The target is a putative pterin-4-alpha-carbinolamine dehydratase from Halomonas.

Target sequence: MADHETSPSQAAEPMTLEACMKEAEALPEWQIIDRDGIMKLTRRFTFSDFAQALAFTQRVGDLAEQANHHPKITTQWGEARVTWWSHDKGGLCHDDFTLAARTDEVAK

Starting nanobody, numbered sequentially: QVQLQESGGGLVQAGGSLRLSCAASGYDFSSYIMGWYRQAPGKEREFVAAILGERITSYADSVKGRFTISRDNAKNTVYLQMNSLKPEDTAVYYCAAYGIIPPSSKYWGQGTQVTVSS

Modelled complex:
């Protein structure tokens, strides 16, 4: 009843750079980048052909739908790049790191 | 091929200031995290400050308000301005660069000694 504002308070601020660096220690293949003042977490995956890259892209898409949190995915011959960030917070949150780890698992 | 060279350390009295520089070569670091760590005798290396891009920064609580990290991309150099120095800041200061190639890489300089006397 008094839930007047879906309490976006939940992680209303993105993580600090130091916190991101600490979380990234567990994700050695992922890179923290700055795109126009927004921290993002990105990894390039390589494959032998386009079909394999596309199949991987679908698996990441399924993961994203299940989590209701969506990355940018760029797919081309032999390669897919997955980039996670929290659009509503303009940066990185813990879920982005969790989903990066799960992305690694679906690449296997 | 990535090399980091710190300079600017020295002996300074408490309350004084020093400016550390870290000249980087072998890669364009403007889009990568660079940072400063320090290690006092008998202690583990600890985080001091980091910068990503031009303006995204973080500082250890013990140095907030006294230290400022910045970079000059034209010179491929990162700086640490250290003001209001305390004896507890005495340490070897190391420059670090992250996530270059491969993304897990962390490169360290050889360090520069900062000694703050009472």
């Amino acid at each position: 009843m008094a839930d007047h504002e879906t309490s976006p308070s939940q992680a209303a601020e993105p993580m600090t750079l130091e916190a991101c660096m600490k979380e990234a220690e567990a994700l050695p293949e992922w890179q923290i980048i700055d795109r126009d003042g927004i921290m993002k977490l990105t990894r390039r995956f390589t494959f032998s052909d386009f079909a394999q890259a596309l199949a991987f892209t679908q698996r990441v898409g399924d993961l994203a739908e299940q989590a209701n949190h969506h990355p940018k995915i760029t797919t081309q011959w032999g390669e897919a790049r997955v980039t996670w960030w929290s659009h509503d917070k303009g940066g990185l949150c813990h879920d982005d790191f969790t989903l990066a780890a799960r992305t690694d698992e679906v690449a296997k | 091929q990535v090399q980091l060279q710190e300079s600017g350390g020295g002996l300074v009295q408490a309350g004084g200031s020093l400016r550390l520089s870290c000249a980087a070569s072998g890669y364009d670091f403007s889009s990568y995290i660079m940072g400063w760590y320090r290690q006092a005798p008998g202690k583990e290396r600890e985080f001091v400050a980091a910068i990503l891009g031009e303006r995204i920064t973080s500082y250890a609580d013990s140095v907030k308000g006294r230290f400022t990290i910045s970079r000059d991309n034209a010179k491929n150099t990162v700086y640490l301005q250290m003001n209001s120095l305390k004896p507890e800041d005495t340490a070897v200061y190391y420059c670090a660069a992250y996530g270059i190639i491969p993304p897990s890489s962390k490169y360290w300089g050889q360090g520069t000694q900062v000694t703050v006397s009472s």

All structures and binding effects described here come from computation, not measurement.

## Round 1: Y32→H

Binder Y32, in CDR1, rests against target Q31. Y32→H is flagged as probably tighter than the starting design in the prediction, and is carried forward as the parent. The smaller histidine ring only grazes target Q31, so the contacts do not explain the gain.

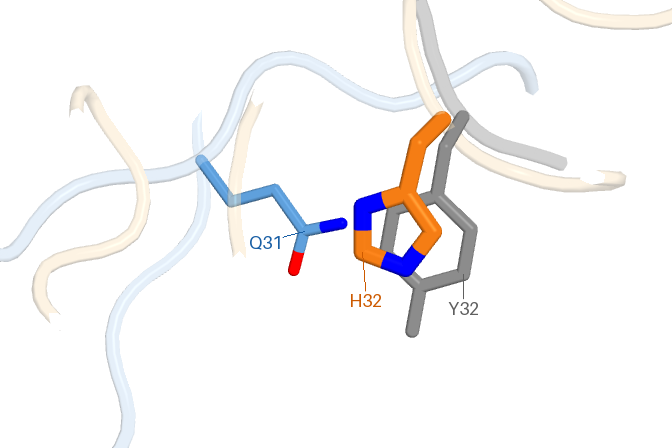
Y32→H beside target Q31, with the old side chain gray, the new one orange and target residues blue. Only one of the repeated predictions is pictured each time, with dashes for its possible hydrogen bonds; the text counts only contacts that most of the models share.

## Round 2: S31→N, I33→A, Y98→Q

In CDR1, S31 brushes target Q31 and I33 lies against target L17, M21 and I32; in CDR3, Y98 contacts target M21. Judged against the parent, these substitutions confer improved predicted binding, and all are kept.

Binder Q98 contacts target A24, Q31 and I32 and hydrogen-bonds to the backbone of W30 and I32. Binder A33 retains only target M21, and the backbone of binder N31 bonds to target Q31. A glutamine amide suits exposed backbone, and alanine may make room for it, but no substitution is tested alone.

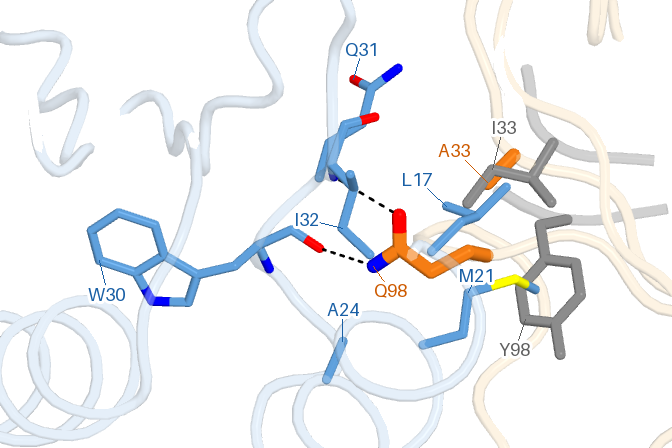
Y98→Q and I33→A with target L17, M21, A24, W30, Q31 and I32.

## Round 3: L52→P, I56→R

Both positions are in CDR2, where L52 contacts target L17, I32, I33, D34 and M39, and I56 shares L17, D34 and M39. With the parent as the baseline, the pair sharply lowers predicted affinity and is discarded. No reliable complex emerges. Proline constrains the backbone and arginine brings charge to a largely hydrophobic patch; either could be responsible.

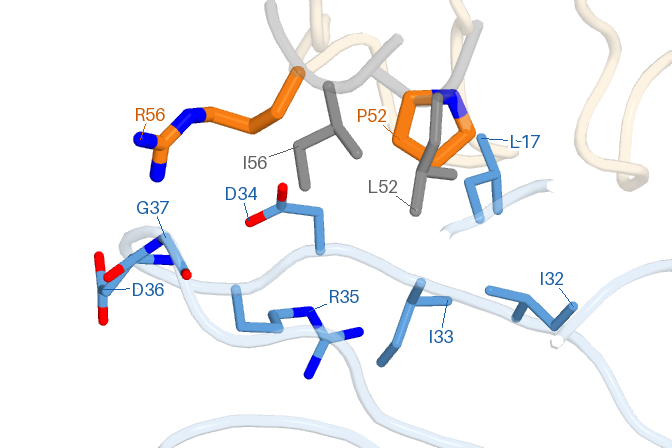
L52→P and I56→R with target L17 and the stretch from I32 to G37.

## Round 4: A50→Y, L52→F, R55→T

In CDR2, A50 sits against target L17 and M21, L52 covers the patch around target L17 and M39, and R55 skims target G37. The computed effect on binding is strongly unfavorable, and the parent stands. The variant cannot be placed with confidence. The aromatic rings may overfill space that fits alanine and leucine, although the threonine could also contribute.

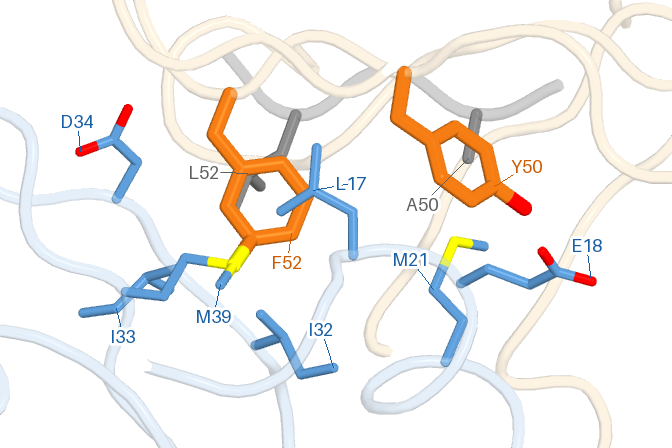
L52→F and A50→Y with target L17, E18, M21, I32, I33, D34 and M39.

## Round 5: K106→F

Binder K106, in CDR3, makes no persistent target contact in this parent. Compared with the parent, K106→F produces looser predicted binding and is dropped. The ring reaches target M21 and E25, while binder Q98 loses target A24 and Q31. The added contact may disturb Q98, and phenylalanine offers acidic E25 no complementary charge.

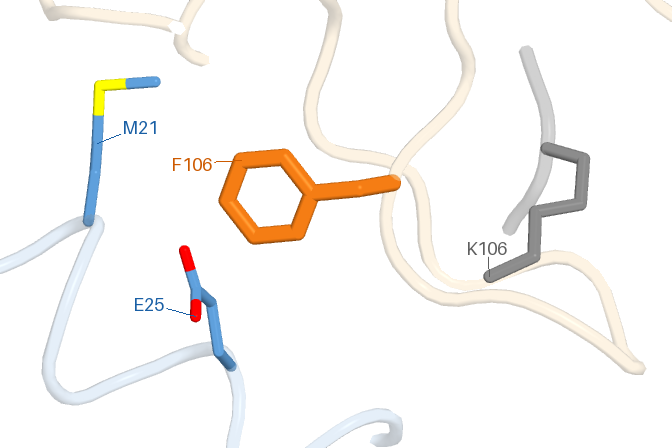
K106→F near target M21 and E25, with the old binder overlaid on the new pose.

## Round 6: G35→Y, L52→F

Binder G35, in CDR1, lies just within reach of target M21, and L52 contacts target L17 and the neighboring strand residues. The prediction flags the pair as probably far looser than the parent, which is retained. The binding orientation is unresolved. Crowding is plausible, but L52→F again has company, so its own cost is unknown.

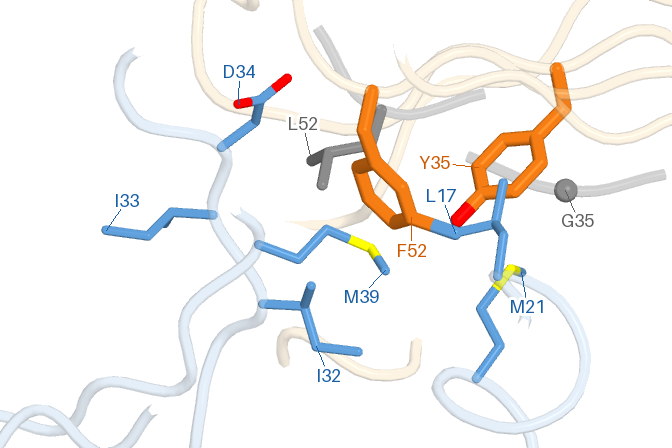
L52→F and G35→Y with target L17, M21, I32, I33, D34 and M39.

## Round 7: I100→A

Binder I100, in CDR3, has no lasting contact with the target. Judged against the parent, I100→A confers essentially no change in predicted binding and is not adopted. Alanine meets target E29, and binder Q98 loses target Q31. The isoleucine's bulk appears dispensable at this spot.

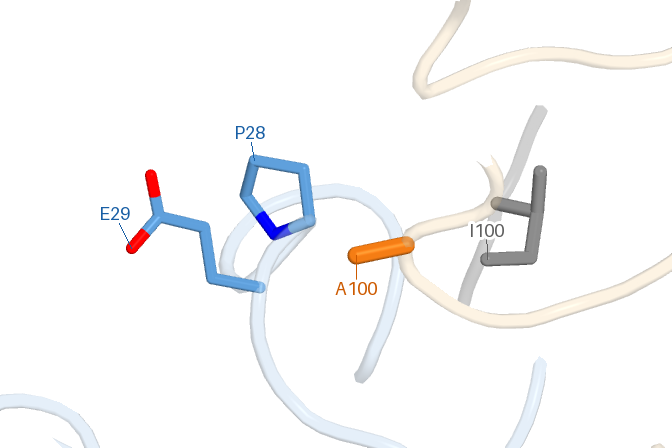
I100→A beside target P28 and E29.

## Round 8: A50→I

Binder A50 presents its methyl group to L17 and M21 on the target helix. Relative to the parent, A50→I greatly lowers predicted affinity and is rejected. Isoleucine keeps L17 but not M21. Binder N31 and H32 lose their contacts with target Q31, and binder L52 loses target M39. The branched side chain probably lacks room and unsettles the surrounding interface.

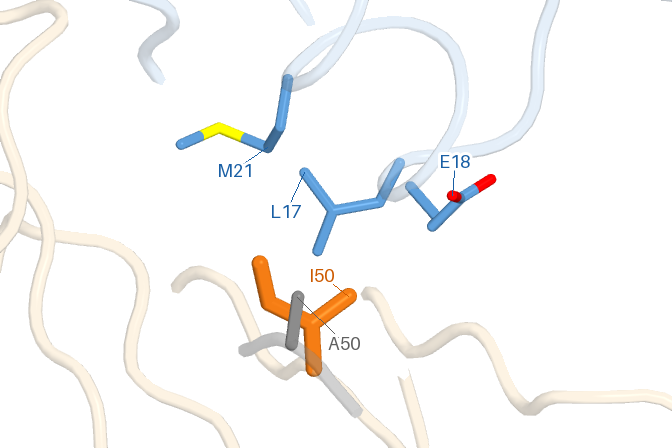
A50→I facing target L17, E18 and M21.

## Round 9: G35→I

With no side chain, binder G35 makes only marginal contact with target M21. The modelled effect of G35→I on binding is unfavorable, so glycine stays. Isoleucine does engage M21, but binder A33 loses that residue and binder Q98 loses target A24. As the tyrosine variant also suggests, the methionine may need the space that glycine leaves.

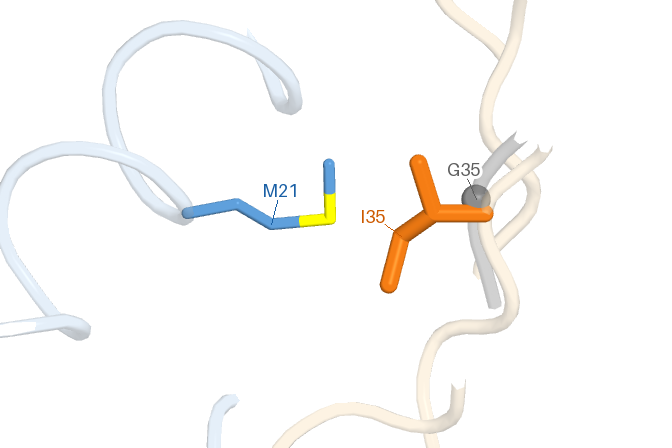
G35→I next to target M21.

## Round 10: G99→D

Binder G99, in CDR3, passes lightly over target P28 and W30. Compared with the parent, G99→D produces much looser predicted binding and is set aside. Aspartate finds no stable partner, and binder Q98 loses target A24. The loop may need glycine's flexibility, or the new charge may sit poorly near a target loop that includes E29.

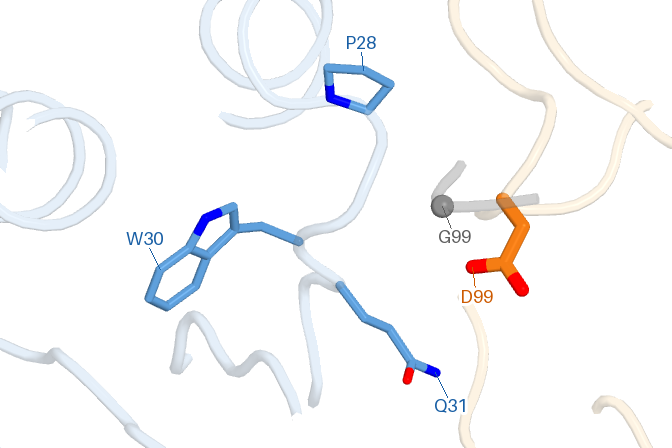
G99→D with target P28, W30 and Q31.

## Round 11: S58→T, Y59→N

In CDR2, S58 contacts target L17 and E18 and hydrogen-bonds to the E18 backbone, while Y59 only brushes E18. The pair is predicted to be looser than the parent and is not kept. Binder T58 preserves the packing but not the hydrogen bond, and N59 has no steady contact. Threonine's extra methyl may misalign the hydroxyl, though Y59→N could share the cost.

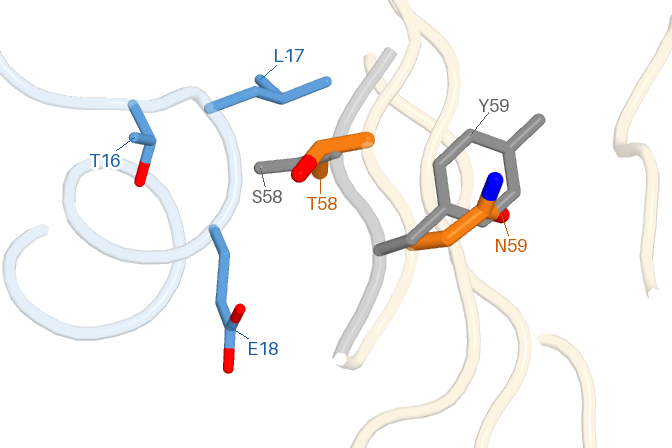
S58→T and Y59→N with target T16, L17 and E18.

## Round 12: H32→V, P103→G

In the current parent, H32 in CDR1 leans on target Q31, and P103 in CDR3 has no persistent contact. Together, the substitutions confer improved predicted binding, and this variant becomes the parent.

The backbone of binder G103 hydrogen-bonds to target E29, while V32 hardly reaches target Q31. Binder N31 shifts from target Q31 to I33 and D34, bonding to the D34 backbone; binder A50 loses target M21 and L52 loses target I32. Replacing proline frees a backbone NH and relaxes the loop, which may help, but valine's contribution cannot be separated.

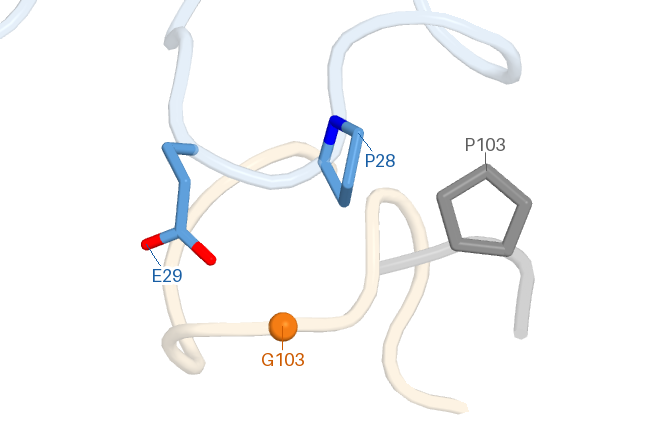
P103→G near target P28 and E29, with the old binder overlaid on the new pose.

## Round 13: A50→T

Binder A50 now contacts only target L17. With the parent as the baseline, A50→T steeply lowers predicted affinity, and alanine is retained. Threonine still meets L17, but binder S105 and K106 lose their hydrogen bonds to the backbone of target A24 and M21, respectively. Like isoleucine, threonine branches close to the main chain, suggesting that even modest bulk here disturbs the fit against the helix.

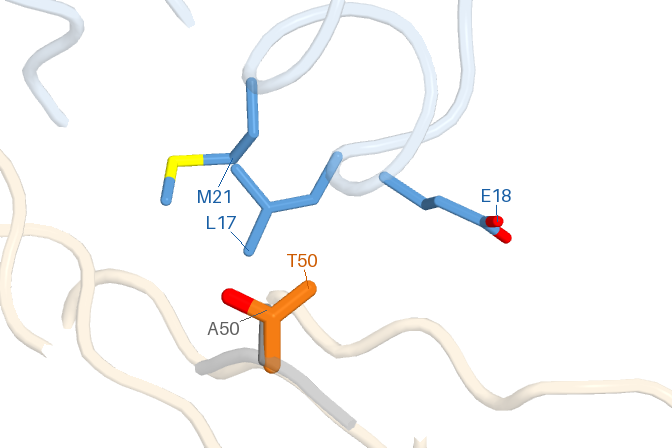
A50→T facing target L17, E18 and M21.

## Round 14: Y27→T, S58→M, Q98→Y

Binder Y27, in CDR1, grazes target Q31. Binder S58 hydrogen-bonds to the backbone of target L17 and E18, and Q98 to that of target W30 and I32. The predicted effect on binding is highly unfavorable, leaving the parent unchanged. No dependable pose is found. Methionine lacks serine's hydroxyl and tyrosine lacks glutamine's amide, so lost backbone recognition is a likely, though unisolated, cause.

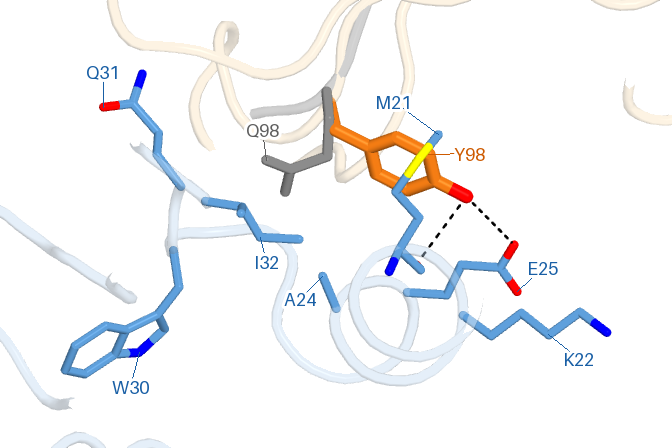
Q98→Y with target M21, K22, A24, E25, W30, Q31 and I32.

## Round 15: N31→D, P102→S, K106→F

Binder N31 contacts target I33 and D34 and bonds to the D34 backbone, and P102, in CDR3, skims target E29. Binder K106 now rests on target M21, bonds to its backbone and forms a salt bridge with E25. Compared with the parent, the set produces roughly equivalent predicted binding and is not adopted.

Binder D31 keeps only faint contacts, S102 hydrogen-bonds to target E29, and F106 lies against target M21 and E25 without lysine's polar bonds. Since K106→F alone was unfavorable in an earlier parent, the serine may be offsetting losses.

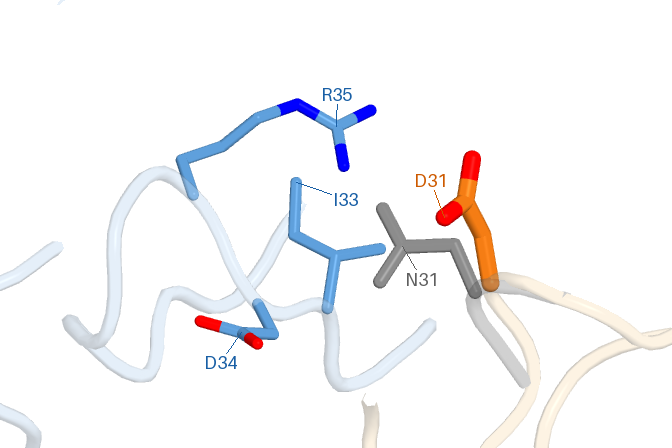
N31→D beside target I33, D34 and R35.

## Round 16: A33→F, L52→Y, P102→E

Binder A33 contacts target M21, L52 contacts target L17, I33, D34 and M39, and P102 lies at the edge of target E29. The prediction flags this set as probably much looser than the parent, and it is discarded. The model gives no trustworthy arrangement. The rings may crowd the hydrophobic patch, and glutamate may repel target E29.

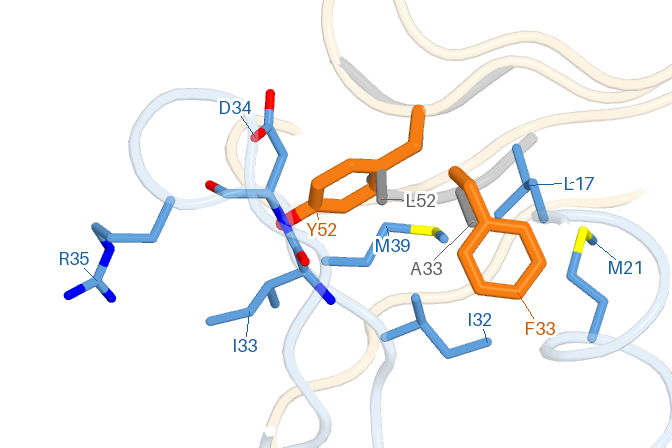
L52→Y and A33→F with target L17, M21, I32 to R35 and M39, the variant overlaid on the earlier design's pose.

## Round 17: N31→Q

Binder N31 lies along target I33 and D34, hydrogen-bonded to the D34 backbone. Judged against the parent, N31→Q confers no appreciable change in predicted binding, and asparagine stays. The longer side chain only brushes target I32 through R35 and loses the hydrogen bond, which therefore appears to contribute little.

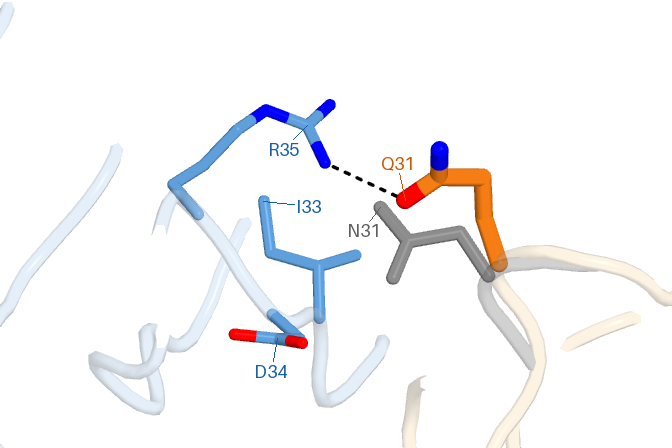
N31→Q beside target I33, D34 and R35.

## Final design and target preferences

The best design is the round 12 variant, carrying S31→N, Y32→V, I33→A, Y98→Q and P103→G. Its interface is modelled with confidence, and it is predicted to bind far better than the starting nanobody.

Final sequence: QVQLQESGGGLVQAGGSLRLSCAASGYDFSNVAMGWYRQAPGKEREFVAAILGERITSYADSVKGRFTISRDNAKNTVYLQMNSLKPEDTAVYYCAAQGIIPGSSKYWGQGTQVTVSS

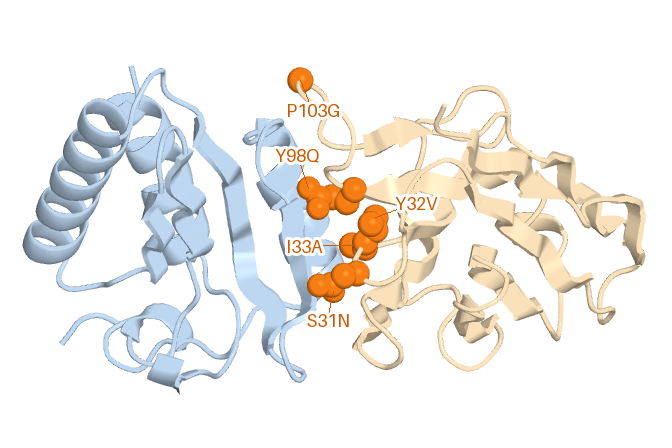
The whole final complex, with the target pale blue, the binder pale orange and side chains that differ from the start as orange spheres.

The predictions favor aliphatic side chains at binder L52 and I56 over the patch around target L17 and M39, with framework F47 against target E18. Beside target L17 and M21 they favor small residues: binder A50 and G35, and probably A33. Polar groups anchor the surroundings, with binder S58 bonding to the backbone of target L17 and E18, Q98 to that of W30 and I32, and S105 to that of A24. Binder K106 pairs with target E25, and glycine is favored at 99 and suits 103, beside the target's P28–W30 loop. Binder positions 31 and 100 appear tolerant.

The clearest things to avoid are added bulk at binder positions 50 and 35 and aspartate at 99. Replacing L52 with proline or an aromatic, or replacing S58, is also disfavored, although only combined substitutions support this. Overall, the predictions reward close fit and backbone hydrogen bonds more than larger hydrophobic side chains.